Scientist: A tyrosine on one of the target's helices stands out at this site, lying against the last helix of a 76-residue minibinder. The target is a YchJ-like middle NTF2-like domain-containing protein from Alphaproteobacteria, possibly just one domain of it.

Target: MSASCPCQSGKDFAACCQPFLESRALPETAEQLMRSRYSAYATKQLEYLKDTLWPRYQKSFSAVDTAAYLEQTQWVGLEILSTEKGLASDAIGSVLFCAKYIAQGKFGEQRELSLFKKRKGRWYYVEPLQEGSRL

Starting binder: MSARERRRALRREFEEVVRRVKEALRRGASPEERRRLARELEAAYERLREAYGGNNPGGFMASPAYVLYLLSLLEQ

Folding the sequences together gives this model.
Amino acid sequence: MSASCPCQSGKDFAACCQPFLESRALPETAEQLMRSRYSAYATKQLEYLKDTLWPRYQKSFSAVDTAAYLEQTQWVGLEILSTEKGLASDAIGSVLFCAKYIAQGKFGEQRELSLFKKRKGRWYYVEPLQEGSRL
Amino acid sequence: MSARERRRALRREFEEVVRRVKEALRRGASPEERRRLARELEAAYERLREAYGGNNPGGFMASPAYVLYLLSLLEQ
């Protein structure tokens, strides 16, 4: 029996994000990448978070600082609100999501419209966009 | 300056404040310096958040959870 995926897709972890986190497959869509990055936060997969950043931004990633931060944060929900492009045949996409967490004993939300780009067959997280932006 | 350029500038400003917060914590900065940095961090985060329409400047480097974490360290 396998655990439910942290990304709350309704699938088991083994059939959802786990293959991506274990580098056995690559996300085919921006949404799959976004869900896998959320699962990486929830399961503290630091190298996955670094490796899926748009390459220019990987240099500023601090594994030590990120690990310390994640130890103080519990990720408790994810909802995908909308997507634009980001399909397997696209090279750009955006995902609007709401991630829920507990930190310092308090519930909070991270609502973000995120930009994703595909380069050499791999999807990367690029940066947040102003909500309301269109591709 | 375009809105996109302004958002990028605000993100760089926020990242610089985060860098200074982390350095100050590492060397054991005074309570006064920690309070000043907490105000700077909150101000930089709020400017960035407003530029992104409220609650959307997240990602791994500017998430509200990460800001709360840093503020809790400065409080100690």

Colleague: The structures are computed, and every verdict on binding comes from a predicted score for the interface, with nothing measured.

Scientist: The first step is R8K, in the binder's first helix. What happens?

Colleague: Predicted binding is unchanged. Arginine and lysine are both positive, and each only grazes target E127. The starting design remains the baseline, meaning the best design so far, on which each step builds.

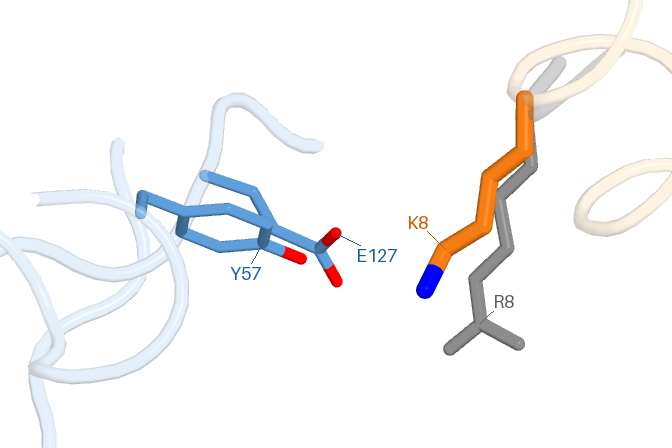
R8K with target Y57 and E127, showing the old side chain in gray, the new one in orange and target residues in blue. Each close-up shows one of several predicted models, with close polar atoms joined by dashes; the discussion ignores those that don't recur across predictions.

Scientist: What about N56D, in the loop between the binder's second and third helices?

Colleague: It gives a large predicted gain and joins the baseline. Asparagine already makes a backbone-to-backbone hydrogen bond with target R111. Aspartate keeps it, adds hydrogen bonding to that residue's backbone and rests against target Q110. Binder N55 also gains a hydrogen bond to R111. The loop may be settling more closely along this target strand, though that need not be an effect of the charge.

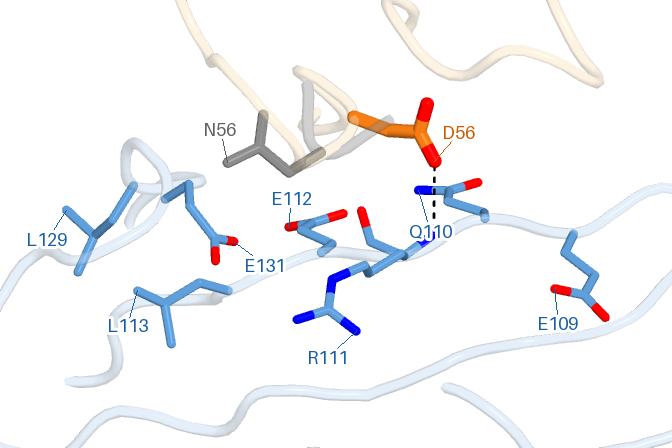
N56D beside target E109, Q110, R111 and E112.

Scientist: And A65P, near the start of the binder's third helix?

Colleague: Predicted binding is improved, so the proline is kept. Alanine contacts target Y69 and Y101, while proline also reaches T73 and W75. Nearby, binder Y66 picks up target D65 and binder L68 picks up Y101, and in the loop N55 now packs against target R111. Proline is often tolerated in a helix's first turn, and its ring plausibly fills this aromatic patch better than a methyl group.

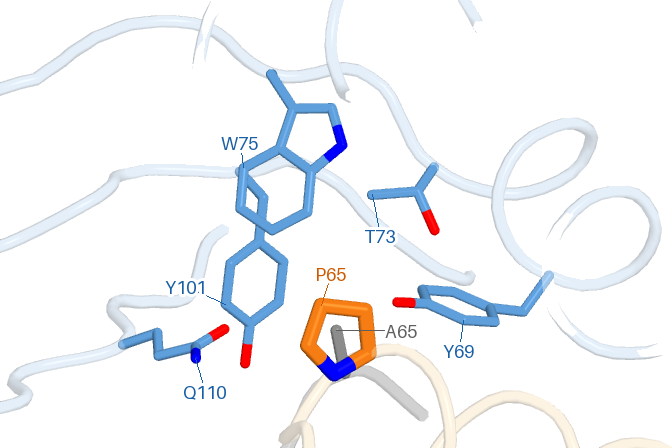
A65P among target Y69, T73, W75 and Y101.

Scientist: Back in the binder's loop, how does N55L fare?

Colleague: This design is predicted to bind more tightly and becomes the baseline. Asparagine touches and hydrogen-bonds to target R111 and E131. Leucine gives up the bonds but still touches both, and it reaches target L96 and L113. Covering those nonpolar side chains seems to be worth more than the polar bonds.

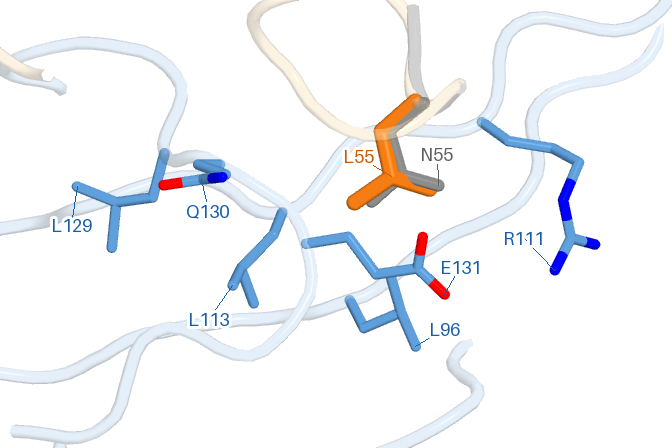
N55L with target L96, R111, L113 and E131.

Scientist: What does S72N do, toward the end of the binder's third helix?

Colleague: The predicted effect is neutral, so serine stays. It only brushes target Q104, and the fuller contact that asparagine makes there brings no clear benefit.

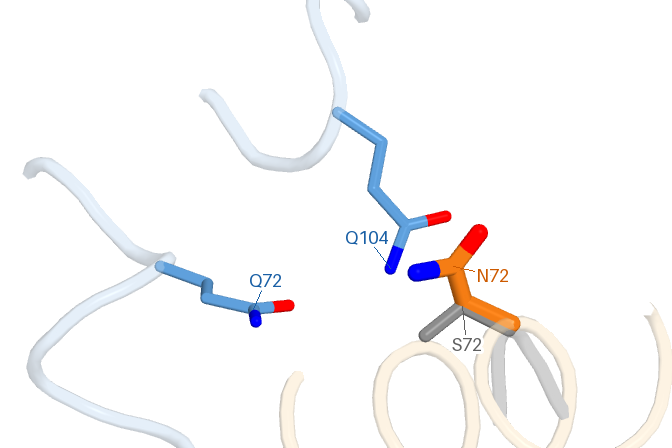
S72N near target Q72 and Q104.

Scientist: And R7L, in the binder's first helix?

Colleague: It is about level by the score and is not kept. Leucine lies against target Q130, as arginine does, but cannot hydrogen-bond through its side chain. The backbone of binder A51 gains a bond to Q130, which may compensate.

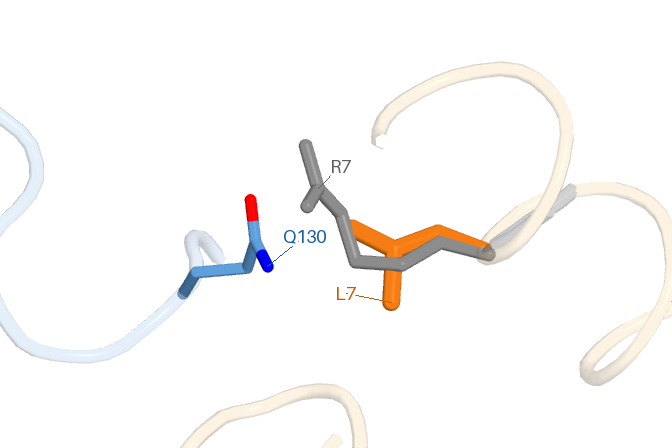
R7L beside target Q130.

Scientist: What comes of S72L in the third helix?

Colleague: Predicted binding is unchanged, as is the baseline. Leucine meets target Q104 more fully than serine does. With both asparagine and leucine neutral, extra contact here appears to matter little.

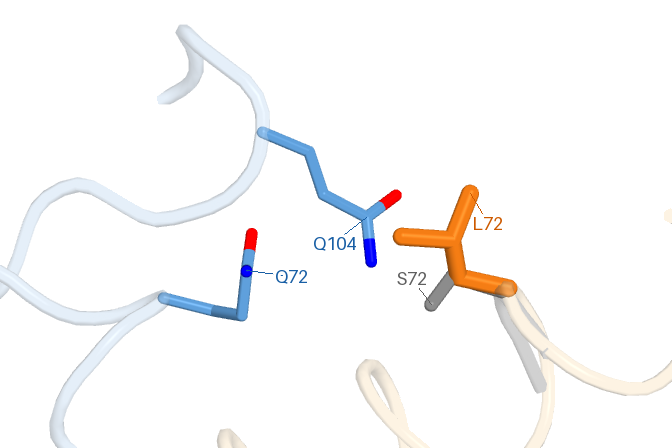
S72L with target Q72 and Q104.

Scientist: How about L55F, an aromatic ring in the binder's loop?

Colleague: There is no clear predicted gain or loss, and leucine stays. Phenylalanine touches the same target residues, L96, R111, L113 and E131, which suggests that leucine already supplies the nonpolar surface this patch can use.

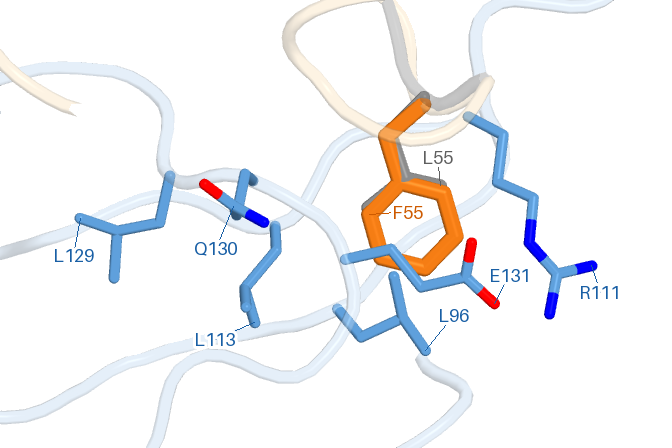
L55F among target L96, R111, L113 and E131.

Scientist: This step combines F60Q and S63N in the binder's loop with S72A in its third helix. What is the result?

Colleague: The predicted effect is positive, and all three enter the baseline. Binder F60 rests on target S60 and F61. Glutamine instead hydrogen-bonds to S60 and to the backbone of target Y57 and F61, while touching target L53. Binder S63 bonds to target Y69, whereas asparagine bonds to and lies against target Q110. Alanine makes fuller contact with target Q104 than serine. Amides can both donate and accept hydrogen bonds, which may suit these polar groups, but no single edit can be given the credit.

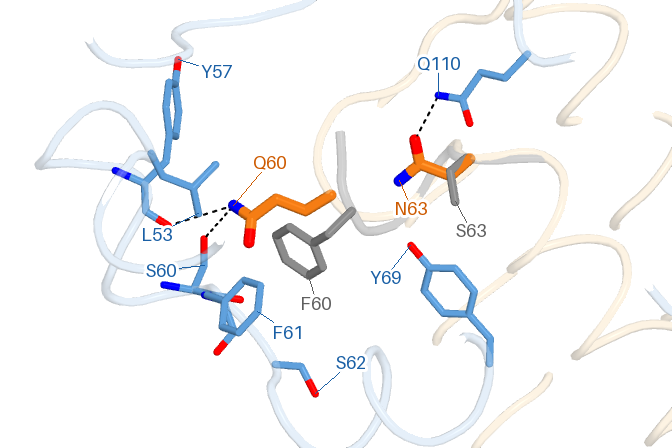
F60Q and S63N with target L53, Y57, S60, F61, Y69 and Q110.

Scientist: What about A51T, in the binder's second helix?

Colleague: It roughly ties with the baseline by the score, so alanine remains. Either side chain only skims target Q130. Binder N63 gains a hydrogen bond to target Y69, without evident benefit.

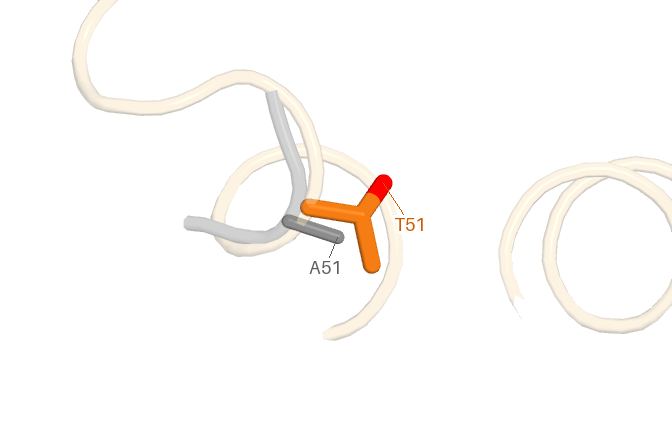
A51T, with no target residue near enough to be drawn.

Scientist: And G59K, in the binder's loop?

Colleague: Predicted binding holds steady, and glycine is retained. With either residue the backbone hydrogen-bonds to target Y125. Lysine adds contact with target Y57 and P128, and the contacts don't explain why that earns nothing.

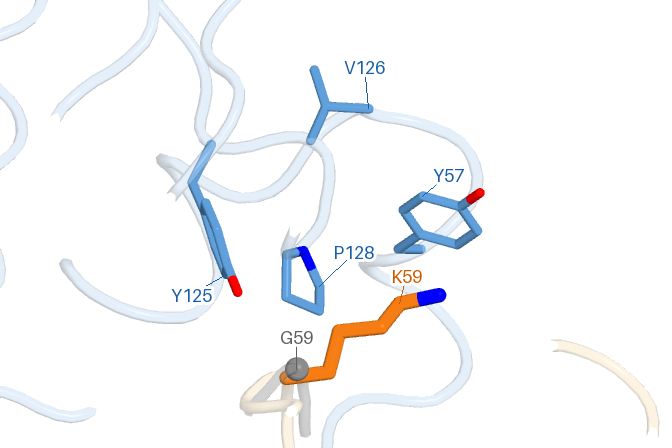
G59K near target Y57, Y125 and P128.

Scientist: D56N restores the binder's original residue. How does that compare?

Colleague: The predicted effect is neutral, so aspartate stays. This time asparagine keeps aspartate's hydrogen bonds to the backbone of target R111 and its contact with Q110, and it also packs against R111. The negative charge is therefore not essential here, despite the large predicted gain earlier. Perhaps the intervening edits now hold the loop in place for either residue.

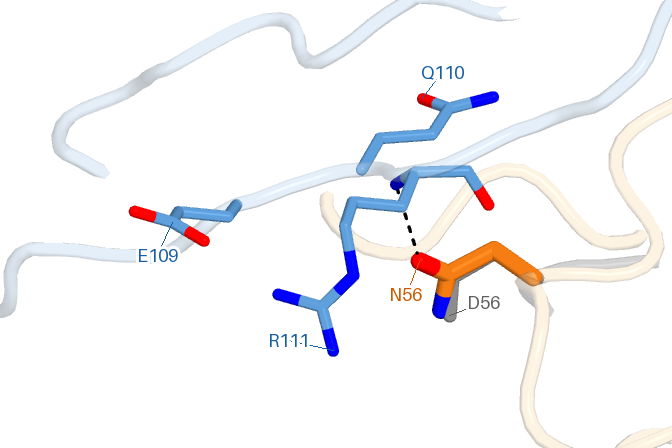
D56N beside target E109, Q110 and R111.

Scientist: What happens with Y66I, in the binder's third helix?

Colleague: Predicted binding is reduced, and the edit is dropped. Tyrosine spans target D65 and Y69, but isoleucine touches only Y69. The shorter, branched side chain probably cannot cover as much of that target helix.

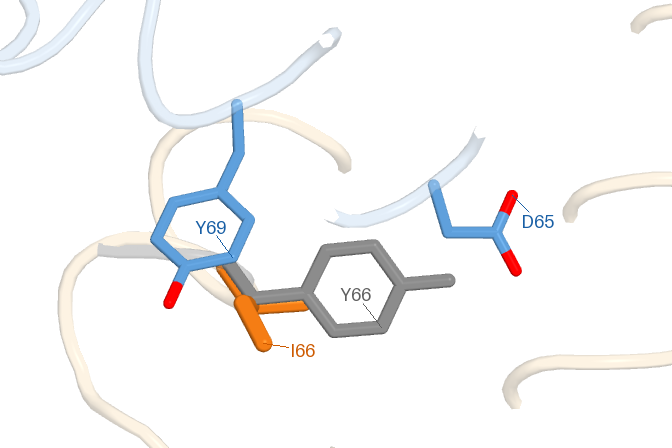
Y66I with target D65 and Y69.

Scientist: How does R7H do in the first helix?

Colleague: It is inferior by the score, so arginine stays. Histidine still touches and hydrogen-bonds to target Q130. Elsewhere, binder N63 loses its packing against target Q110 and gains a bond to target Y69. The contacts offer no clear cause, and lost charge alone is a poor explanation, because leucine is tolerated here.

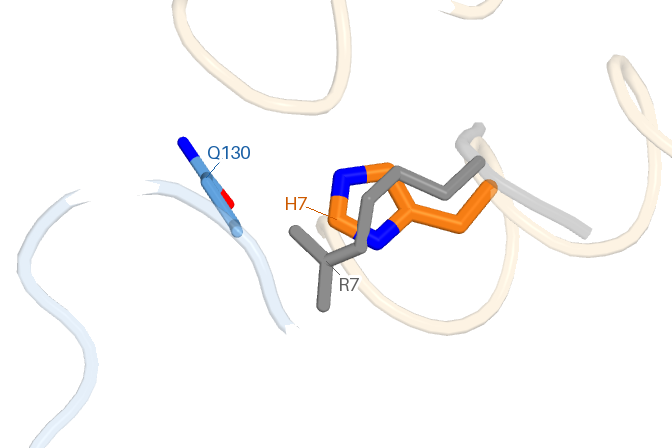
R7H beside target Q130.

Scientist: What about L55R and D56L in the binder's loop, together with A72S in its third helix?

Colleague: That is a large predicted loss, and the baseline stands. Arginine forms a salt bridge with target E131, but it gives up leucine's packing, including that on target L96 and L113, and brings a positive charge close to target R111. Leucine at binder position 56 loses the hydrogen bonds to R111 and the contact with Q110, scarcely reaching the strand. Serine has less contact with target Q104 than alanine, and binder R7 and Y52 both let go of target Q130. Disruption of the loop seems the likeliest cause, though the edits are not tested separately.

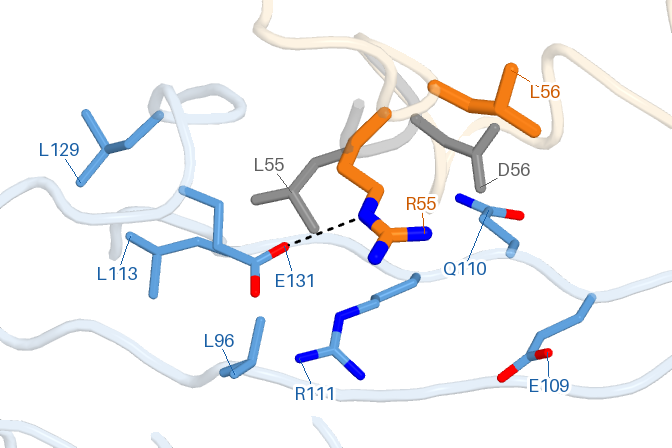
L55R and D56L with target L96, Q110, R111, L113 and E131.

Scientist: And P57A, in the same loop?

Colleague: Predicted binding is unchanged, so proline remains. Alanine sits against target P128, which proline hardly reaches. The backbone of binder G58 gains a hydrogen bond to target E112, and binder N63 bonds to target Y69. A more flexible loop might offset these additions.

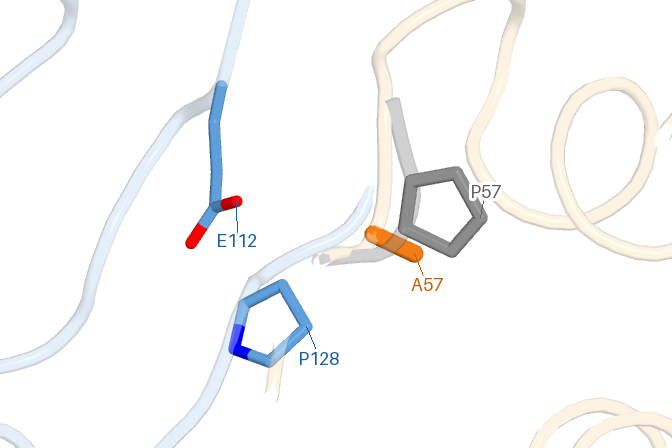
P57A near target E112 and P128.

Scientist: Which design is best overall?

Colleague: The one carrying N55L, N56D, F60Q, S63N, A65P and S72A. It is predicted to bind far more tightly than the start, and its interface is modelled with confidence.

Final binder: MSARERRRALRREFEEVVRRVKEALRRGASPEERRRLARELEAAYERLREAYGGLDPGGQMANPPYVLYLLALLEQ

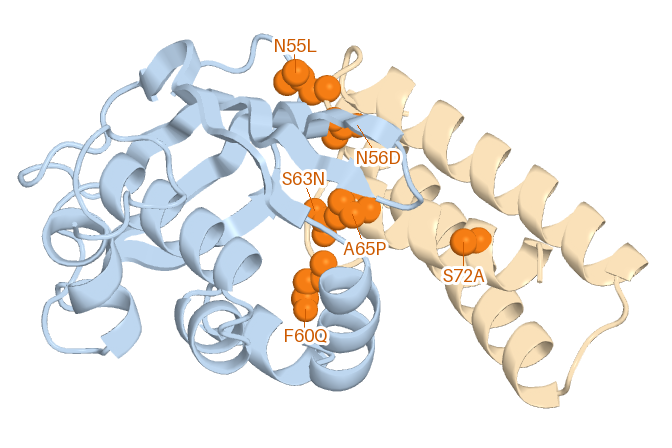
The whole final complex, with the target in pale blue, the binder in pale orange and side chains that differ from the start as orange spheres.

Scientist: So what does this target want from a binder?

Colleague: The predictions favor an interface carried by the binder's loop and third helix. In the loop, they favor leucine or phenylalanine at 55 against target L96 and L113, and aspartate at 56 along the backbone of target R111, with asparagine serving equally in the later design. Binder Q60 and N63 supply hydrogen bonds and are favored as a group with A72. In the helix, proline at 65 suits the aromatic patch around target Y69 and W75, and tyrosine at 66 reaches across to target D65.

Extra bulk at binder positions 51, 59 and 72 brings no predicted gain. The predictions argue against isoleucine at 66, histidine at 7, and the combination that puts arginine at 55 and leucine at 56 alongside serine at 72.